Learning from a nanobody against a putative DNA replication protein

The target is a putative DNA replication protein from Cequinquevirus, and the sequence here may be only one of its domains. The binder is a nanobody of 119 residues. Both chains are numbered straight through from their first residue, so nanobody positions do not follow an antibody numbering scheme.

Target sequence: MNKGYYAIIPANVRYDKDLPANAKLLYGEITTLRDDNGCCWASNSYFGNLYGVSNKSVSRWIKALVDKGYITSEIVYKENTKEIIHRCIKVLGSLD

Starting nanobody: EVQLVESGGGLVQPGGSLRLSCAASGRIEDFDILGWFRQAPGQEREFVALINVATDVTDYSDSAKGRFTISRDNAKNTVYLQMNSLKPEDTGVYFCAAVKTGYGYKKYWGQGTQVTVSS

Folding the sequences together gives this model.
């Protein structure tokens, strides 16, 4: 039986009173999309279309997660250029 | 265990088109995400396109937007990448990917198909 199609939101994020509810859902989506390097490459437009919200709303929720230290967000450039390849969002571990 | 096999790569002139196929050994509707990545020599593997299986929402890298289209045919268990207006910068090995999160996180990759765009 296939049980895919769900997002996992850990308790430290799920119960964070300073996070908007949709930021918690976004955290779960980010964890499902990580590549082999732990990098989530999906655009704000993807998340916005998925949840029926604006790109600005998605940006606001990403910022909330960054400000809380749950994720990082950085721009990846083509080697030795200023050409942007993609944004890389990584989930930060609570313990190393 | 699911296997992914890409085909449809080749040599094409700038401005040309190719359609890549990714045949799966299992049902593609059982995955969460289907996608395409590419890798040029000396570069890291780069995101190109994805489709969310539950919603059919798609996403594309900035370099792919407007030129590439991801699609799927569940009856044939095949994922496609239609590539139009090809540029030399699109040269690389193209990989099909699938993600399944039920009963633990699993990611599957194909072996890749070479795309070369040169005049």
């Amino acid at each position: 039986m296939n049980k895919g199609y769900y997002a996992i939101i850990p308790a430290n994020v799920r119960y964070d009173k300073d996070l908007p509810a949709n930021a918690k859902l976004l955290y779960g989506e980010i964890t499902t999309l990580r590549d082999d390097n732990g990098c989530c490459w999906a655009s704000n437009s993807y998340f916005g279309n998925l949840y029926g919200v604006s790109n600005k709303s998605v940006s606001r929720w990403i910022k909330a997660l960054v400000d809380k230290g749950y994720i990082t967000s950085e721009i990846v450039y083509k080697e030795n250029t200023k050409e942007i390849i993609h944004r890389c969002i990584k989930v930060l571990g609570s313990l190393d | 265990e699911v296997q992914l096999v890409e085909s449809g790569g080749g040599l094409v002139q700038p401005g040309g088109s190719l359609r890549l196929s990714c045949a799966a050994s299992g049902r593609i509707e059982d995955f969460d995400i289907l996608g395409w990545f590419r890798q040029a020599p000396g570069q890291e593997r780069e995101f190109v396109a994805l489709i969310n299986v539950a919603t059919d929402v798609t996403d594309y890298s900035d370099s792919a937007k407007g030129r590439f289209t991801i699609s799927r045919d569940n009856a044939k268990n095949t994922v496609y990448l239609q590539m139009n207006s090809l540029k030399p910068e699109d040269t690389g090995v193209y990989f099909c990917a699938a993600v399944k999160t039920g009963y633990g996180y699993k990611k599957y990759w194909g072996q890749g198909t070479q795309v070369t765009v040169s005049s």

Every structure and every ranking below is computed; nothing has been measured.

Where does the nanobody sit? The modelled site combines target loops (M1 to Y6, L33 to N37, W41 to S43) with helical residues T31, T32, Y46, N49 and L50. In the starting design, CDR1 meets Y5 and L33. CDR2 covers W41, Y46, N49 and L50, with N52 hydrogen-bonding to Y46 and D59 to S43. CDR3 reaches T32 and the charged stretch R34, D35 and D36, helped by framework residue W109. Framework residues F37 and F47 rest against W41. This starting design is the first reference, and a design that ranks better replaces it.

1. Design 1 changes D to S at position 30 in CDR1, N to Y at position 52 in CDR2 and Y to M at position 103 in CDR3. How does the trio compare with the reference?
Result: it ranks worse, and the reference stays. In the reference, N52 hydrogen-bonds to the target's Y46 and lies against it, Y103 only grazes M1 and Y6, and D30 has no lasting contact. The new complex is not predicted reliably enough to read its contacts. Losing asparagine's amide at 52 may matter, but the three mutations cannot be separated.

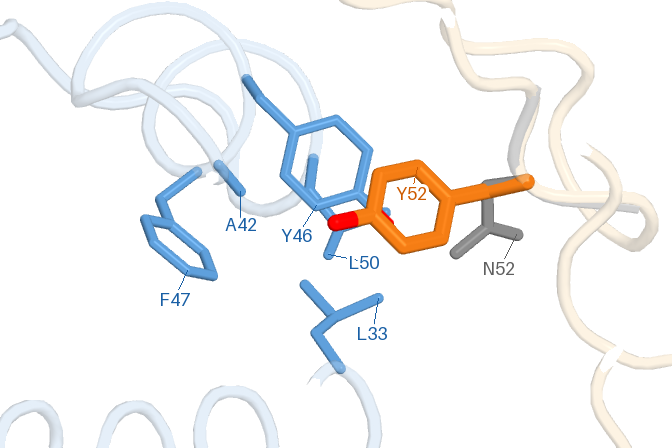
N to Y at position 52, laid onto the earlier design's pose, with the old side chain gray, the new one orange and target residues including Y46 and L50 blue. In every panel, a dashed line is a polar contact in that particular model; a bond that most other predictions lack is treated as absent in the text.

2. Design 2 makes two CDR2 mutations, N to I at position 52 and V to F at position 57. What does a greasier CDR2 do?
Result: it is predicted to impair binding, so the reference is unchanged. N52 again gives up its hydrogen bond to Y46, and V57 had been resting on Y46, N49 and L50. No trustworthy pose emerges to show what replaces these contacts. Isoleucine's side chain cannot hydrogen-bond, which is a likely part of the problem; the share due to phenylalanine is unknown.

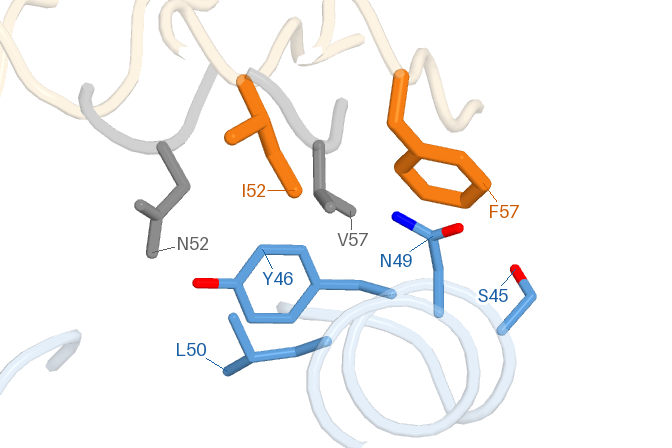
N to I at position 52 and V to F at position 57, beside target residues Y46, N49 and L50.

3. Design 3 combines D to N at position 30 and F to A at position 31, both in CDR1, with D to H at position 59 in CDR2. Does the interface tolerate all three?
Result: the combination is predicted to be harmful, and the reference holds. D59 had hydrogen-bonded to both the side chain and the backbone of S43 while touching Y46. F31 had used its own backbone to hydrogen-bond to Y5, and D30 had no steady partner. The new pose is too uncertain to interpret. Histidine lacks aspartate's full negative charge, which may weaken the hold on S43, though the other two mutations could contribute.

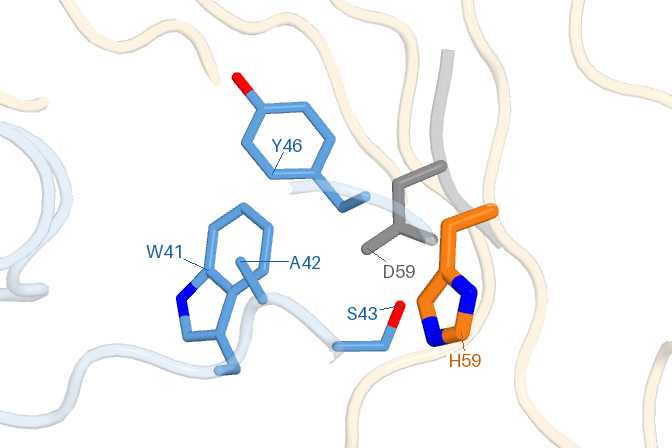
D to H at position 59, near target residues S43 and Y46.

4. Design 4 works in CDR3, with Y to D at position 103 and K to L at position 107. What follows from trading an aromatic for an acid and a lysine for a leucine?
Result: the pair is predicted to improve binding, and this design becomes the reference. Yet K107 loses a hydrogen bond to the backbone of R34 and a salt bridge with D36, while L107 keeps only the contact with D35. D103 has no steady contact, where Y103 had merely grazed M1 and Y6. Nearby, Y105 now also lies against R34. These contacts do not explain the gain, and neither mutation can claim it alone.

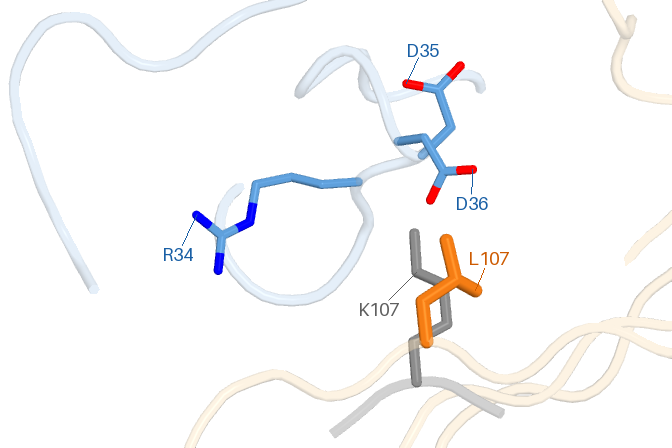
K to L at position 107, facing target residues R34, D35 and D36.

5. Design 5 changes D to E at position 32 in CDR1, N to G at position 52 in CDR2 and T to N at position 101 in CDR3. Can three modest-looking swaps be absorbed?
Result: it ranks far worse, and the reference remains. D32 had rested against Y5, N52 had held Y46, and T101 had hydrogen-bonded to the backbone of G4. The prediction offers no dependable pose in their place. Glycine has no side chain with which to replace N52's contacts, a plausible cause, but the other two mutations are not cleared.

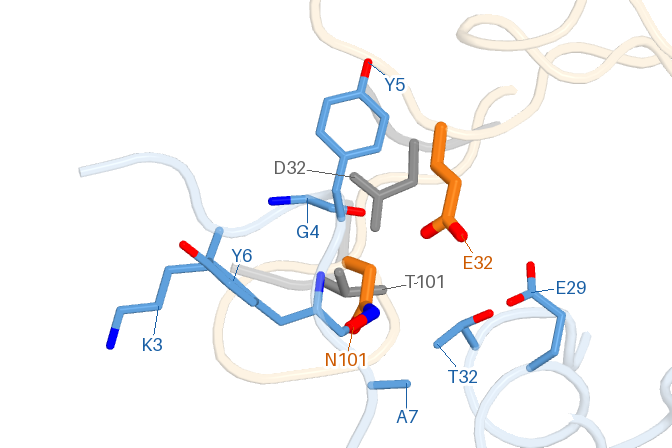
T to N at position 101 and D to E at position 32, near target residues G4, Y5 and T32.

6. Design 6 pairs D to L at position 30 in CDR1 with T to I at position 101 in CDR3. What happens when both positions turn hydrophobic?
Result: binding is predicted to weaken greatly, so the reference carries on. D30 had only brushed Y5, whereas T101 had hydrogen-bonded to the backbone of G4. Again, the new arrangement cannot be read with confidence. Isoleucine has no hydroxyl group to make that hydrogen bond, which may be the larger loss, although the two mutations were not tested apart.

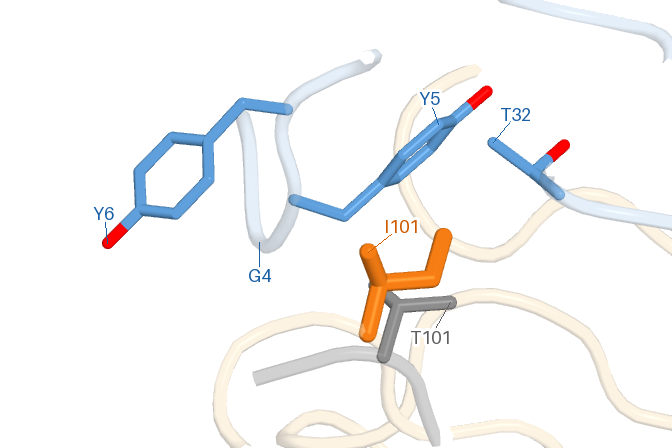
T to I at position 101, among target residues G4, Y5, Y6 and T32.

7. Design 7 carries L to M at position 50 and V to I at position 57 in CDR2, plus Y to R at position 105 in CDR3. How does this set fare?
Result: it is predicted to strengthen binding and becomes the reference. L50 had touched W41 and Y46; M50 touches those and also L33 and A42. I57 keeps V57's contacts with Y46, N49 and L50. R105 hydrogen-bonds to the backbones of T32 and R34, where Y105 reached only that of R34. E44 also gains a hydrogen bond to N37 and T101 a contact with Y6, while T55 lets go of L50. The wider contacts of M50 and R105 fit the gain, but the credit is shared.

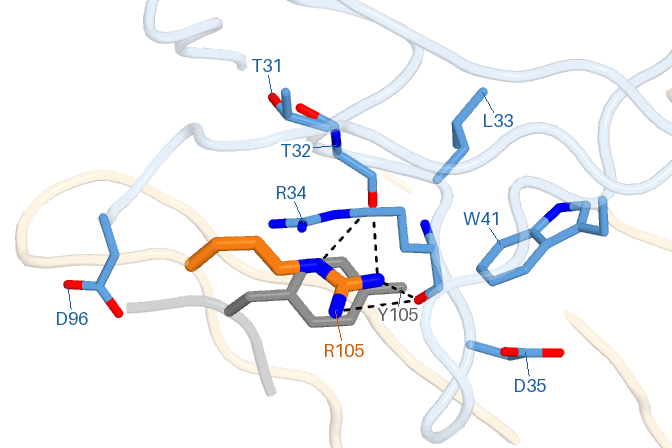
Y to R at position 105, near target residues T32, R34 and D35.

8. Design 8 makes one mutation, V to Y at position 53 in CDR2. What does a large aromatic do there?
Result: alone, it is predicted to diminish binding severely, and the reference stays. V53 had no steady contact in the reference, and Y53 gains one with K3. Meanwhile three hydrogen bonds disappear: E44 to N37, T101 to the backbone of Y6, and R105 to the backbone of T32. The bulkier side chain may disturb the fit around it, at a cost its new contact does not repay.

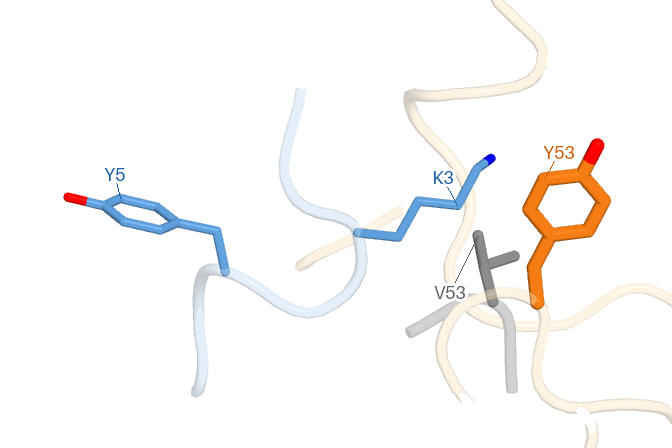
V to Y at position 53, beside target residues K3 and Y5.

9. Design 9 also makes a single mutation, D to R at position 103 in CDR3. Does reversing the charge matter?
Result: it ranks better and becomes the reference. Neither D103 nor R103 has a steady target contact. Elsewhere, T101 gains a contact with Y5, while R105 loses its hydrogen bond to the backbone of T32. That mixed exchange does not explain the improvement, though the mutation itself is isolated.

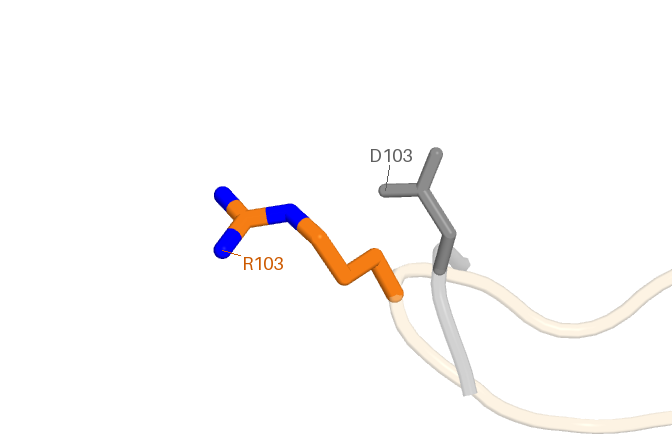
D to R at position 103, where no target residue is close enough to be drawn.

10. Design 10 changes D to M at position 32 in CDR1 and R to Y at position 105 in CDR3. What if both charges go?
Result: the pair is predicted to be very harmful, and the reference is kept. Locally, little seems lost: M32 touches Y5 and adds T32, while Y105 keeps the hydrogen bond to the backbone of R34 and still rests on T32 and R34. It even removes a positive charge from beside R34. But I33 leaves Y5, V99 leaves W41, and T101 exchanges Y6 for T32. Those losses may contribute, although M50 gains A42, and the two mutations remain entangled.

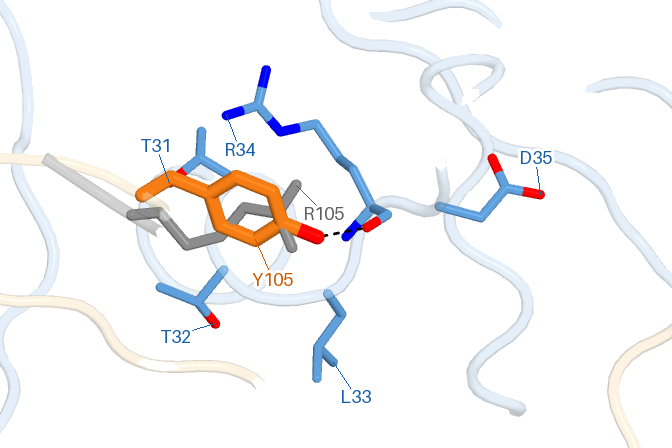
R to Y at position 105, near target residues T32, R34 and D35.

11. Design 11 combines I to F at position 33 in CDR1, T to S at position 55 in CDR2 and G to R at position 102 in CDR3. Do larger side chains at two of these positions help?
Result: it ranks far worse, so the reference stands. F33 keeps Y5 and L33 and adds T32, S55 grazes L50 much as T55 did, and R102 rests on Y6, which G102 had only skimmed. R105 also gains a hydrogen bond to the backbone of T32. Against this, E44 loses its hydrogen bond to N37, V99 loses W41, and T101 moves from Y5 to T32. The contacts do not account for so large a drop.

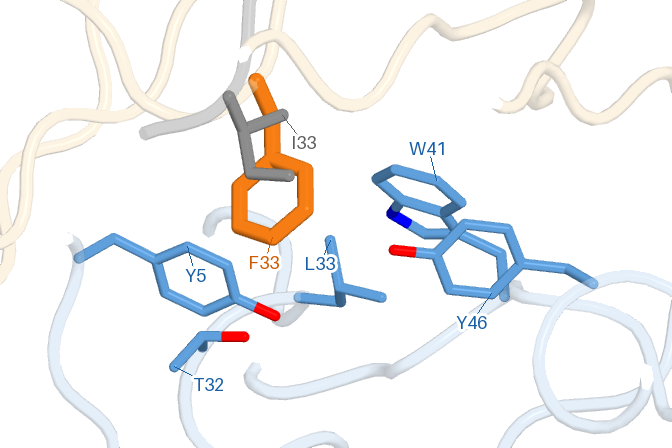
I to F at position 33, among target residues Y5, T32 and L33.

12. Design 12 tests M to W at position 50 in CDR2, by itself. Is a large aromatic a good partner for the target's W41?
Result: the mutation is predicted to impair binding strongly, and M50 stays in the reference. W50 touches L33 and W41 but gives up Y46. E44 loses its hydrogen bond to N37 and V99 its contact with W41, although R105 gains one to the backbone of T32 and rests on R34. Tryptophan is probably too bulky and rigid to cover this patch as methionine does.

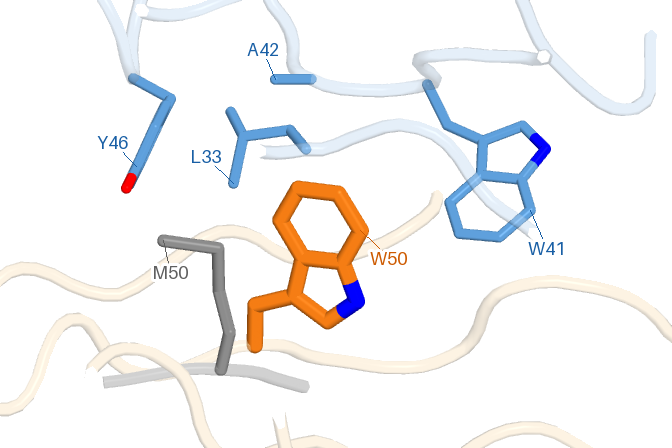
M to W at position 50, near target residues L33, W41 and Y46.

13. Design 13 changes F to Y at position 31 in CDR1, N to T at position 52 in CDR2 and T to V at position 101 in CDR3. Are these close relatives close enough?
Result: binding is predicted to be much weaker, and the reference does not change. F31 had no steady contact, N52 held Y46, and T101 hydrogen-bonded to the backbones of G4 and Y6 while touching Y5 and Y6. No reliable pose shows their successors at work. Valine matches threonine in size but lacks its hydroxyl, so lost hydrogen bonds are a reasonable suspicion, not an isolated cause.

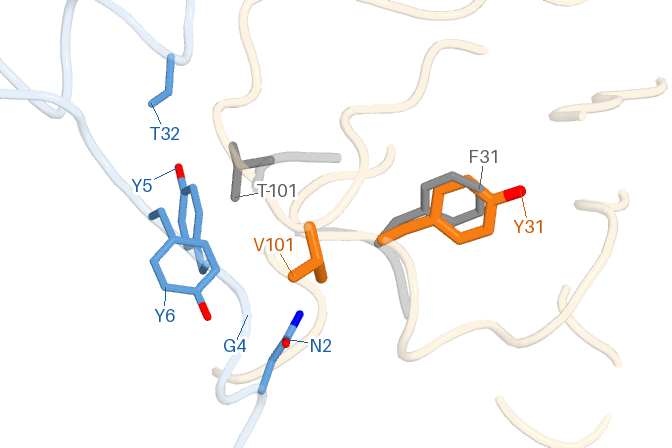
T to V at position 101 and F to Y at position 31, laid onto the earlier design's pose near target residues G4, Y5 and Y6.

14. Design 14 makes only G to S at position 102 in CDR3. Can so small an addition be felt?
Result: it is predicted to boost binding, and the design becomes the reference. G102 had only skimmed G4 and Y6, whereas S102 rests on Y6, and its neighbour T101 gains T32. The small side chain probably adds contact without demanding much room.

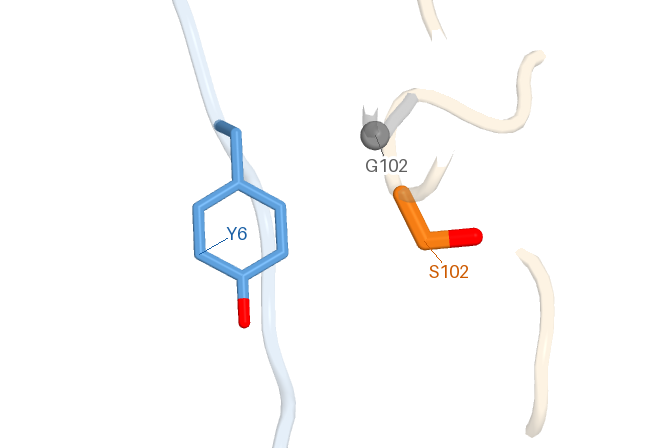
G to S at position 102, beside target residue Y6.

15. Design 15 returns to position 50 in CDR2 with M to V alone. Will a compact hydrophobic do?
Result: it ranks far worse, so M50 is retained. M50 had spanned L33, W41 and Y46; V50 touches only W41. V99 also leaves W41 and T101 leaves T32, while F37 gains D35 and R105 gains R34. Valine is likely too short to cover the patch.

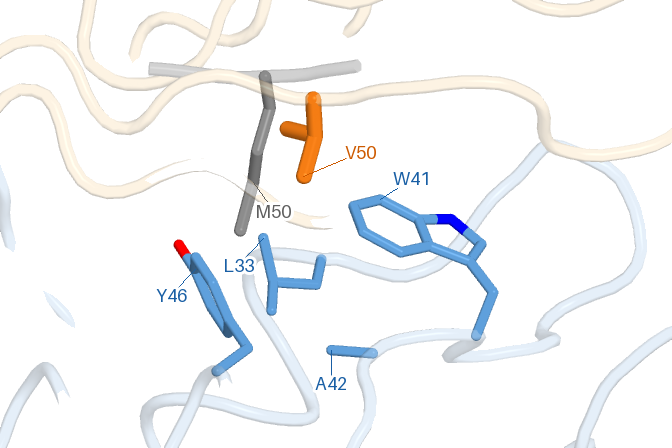
M to V at position 50, near target residues L33, W41 and Y46.

16. Design 16 makes M to L at position 50, again alone. Is leucine, nearer to methionine in size, an adequate stand-in?
Result: the mutation is predicted to be very harmful, and the reference keeps M50. L50 holds W41 and Y46 but loses L33. E44 also drops its hydrogen bond to N37 and V99 its contact with W41, while R105 gains R34. Methionine's longer, more flexible chain may explain its wider reach.

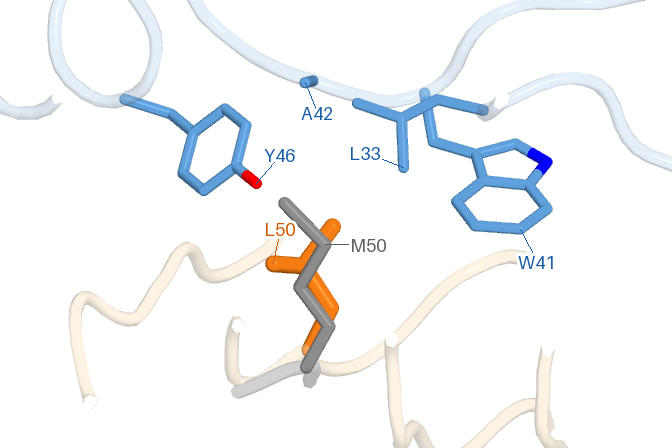
M to L at position 50, near target residues L33, W41 and Y46.

17. Design 17 changes I to W at position 57 in CDR2, and S to G at position 102 and L to I at position 107 in CDR3. How does this mixture behave?
Result: it is predicted to weaken binding greatly, leaving the reference in place. I57 had covered Y46, N49 and L50, S102 had rested on Y6, and L107 had touched D35 and W41. The new complex has no pose firm enough to compare. Tryptophan's bulk may strain CDR2, but the trial does not single it out.

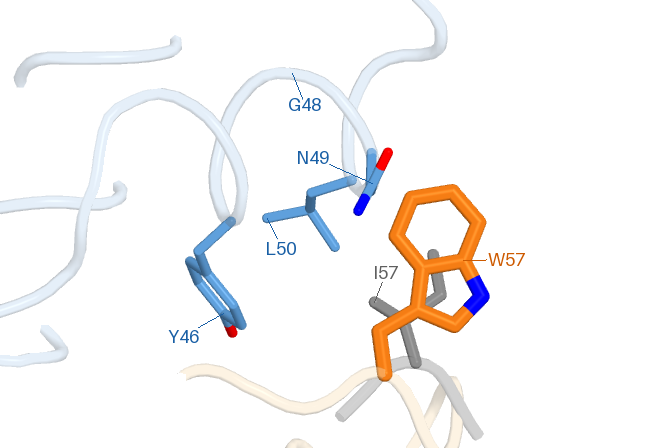
I to W at position 57, among target residues Y46, N49 and L50.

18. Design 18 combines I to L at position 33 in CDR1, M to I at position 50 in CDR2 and V to H at position 99 in CDR3. Does reshaping three hydrophobic positions keep the nanobody in place?
Result: it ranks far worse, and the reference survives. The whole pose shifts. The binder's new L33 touches the target's L33 but no longer Y5, I50 keeps only Y46, and H99 leaves W41 to rest on T32 and hydrogen-bond to its backbone. E44 loses N37, and T101 loses Y5 and Y6. Shrunken hydrophobic contact is a likely reason, shared among the three mutations.

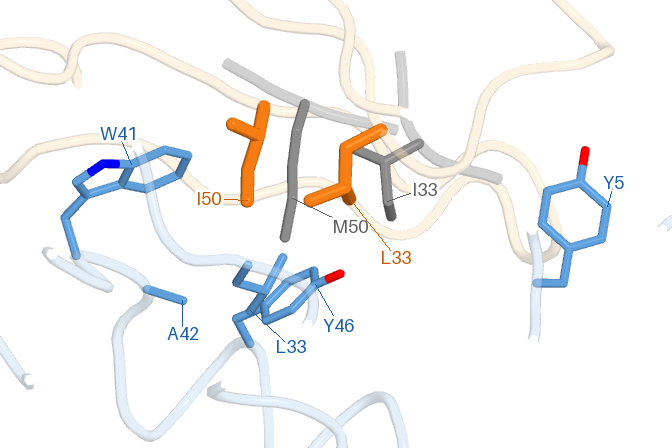
M to I at position 50 and I to L at position 33, near target residues Y5, L33, W41 and Y46.

The overall best is design 14, predicted to bind far better than the starting nanobody, in a confidently modelled pose. It differs at six positions: M50, I57, S102, R103, R105 and L107.

Final nanobody: EVQLVESGGGLVQPGGSLRLSCAASGRIEDFDILGWFRQAPGQEREFVAMINVATDITDYSDSAKGRFTISRDNAKNTVYLQMNSLKPEDTGVYFCAAVKTSRGRKLYWGQGTQVTVSS

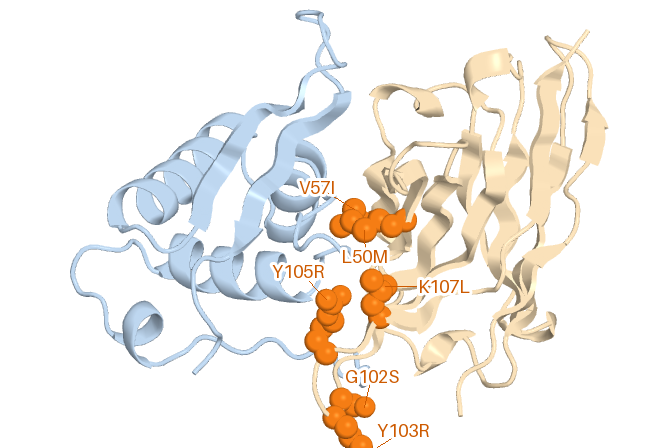
The whole final complex, with the target pale blue, the nanobody pale orange and the changed side chains as orange spheres.

What does this target want from a binder? The predictions favor a hydrophobic centre with polar anchors around it. The clearest lesson is at position 50: a long, flexible methionine spans L33, W41 and Y46, while tryptophan, valine and leucine each fail alone. Around it, F37, F47 and V99 rest on W41, and I33 meets Y5 and L33. At position 57, isoleucine belongs to a successful set; phenylalanine and tryptophan appear only in failed ones.

The polar anchors look worth keeping. N52 holds Y46, D59 holds S43, T101 holds the backbone of Y6, and W109 holds D36. Every design that replaces N52, D59 or T101 fares worse, but always alongside other mutations, so their individual value is likely, not proven. The same caution covers D32, which rests on Y5.

In CDR3, a small serine at 102 and an arginine at 103 each help alone, though contacts do not explain the latter. R105 reaches the backbones of T32 and R34 despite sitting near R34's like charge, and L107 rests on D35 and W41; both arrived in successful combinations, so their separate merits are unsettled.

What should be avoided? The predictions speak most clearly against tyrosine at 53 and any tested replacement for M50. They also advise caution with bulky aromatics at 57 and with losing the hydrogen-bonding side chains at 52, 59 and 101. A new contact is no guarantee: several designs gain one and still rank far worse.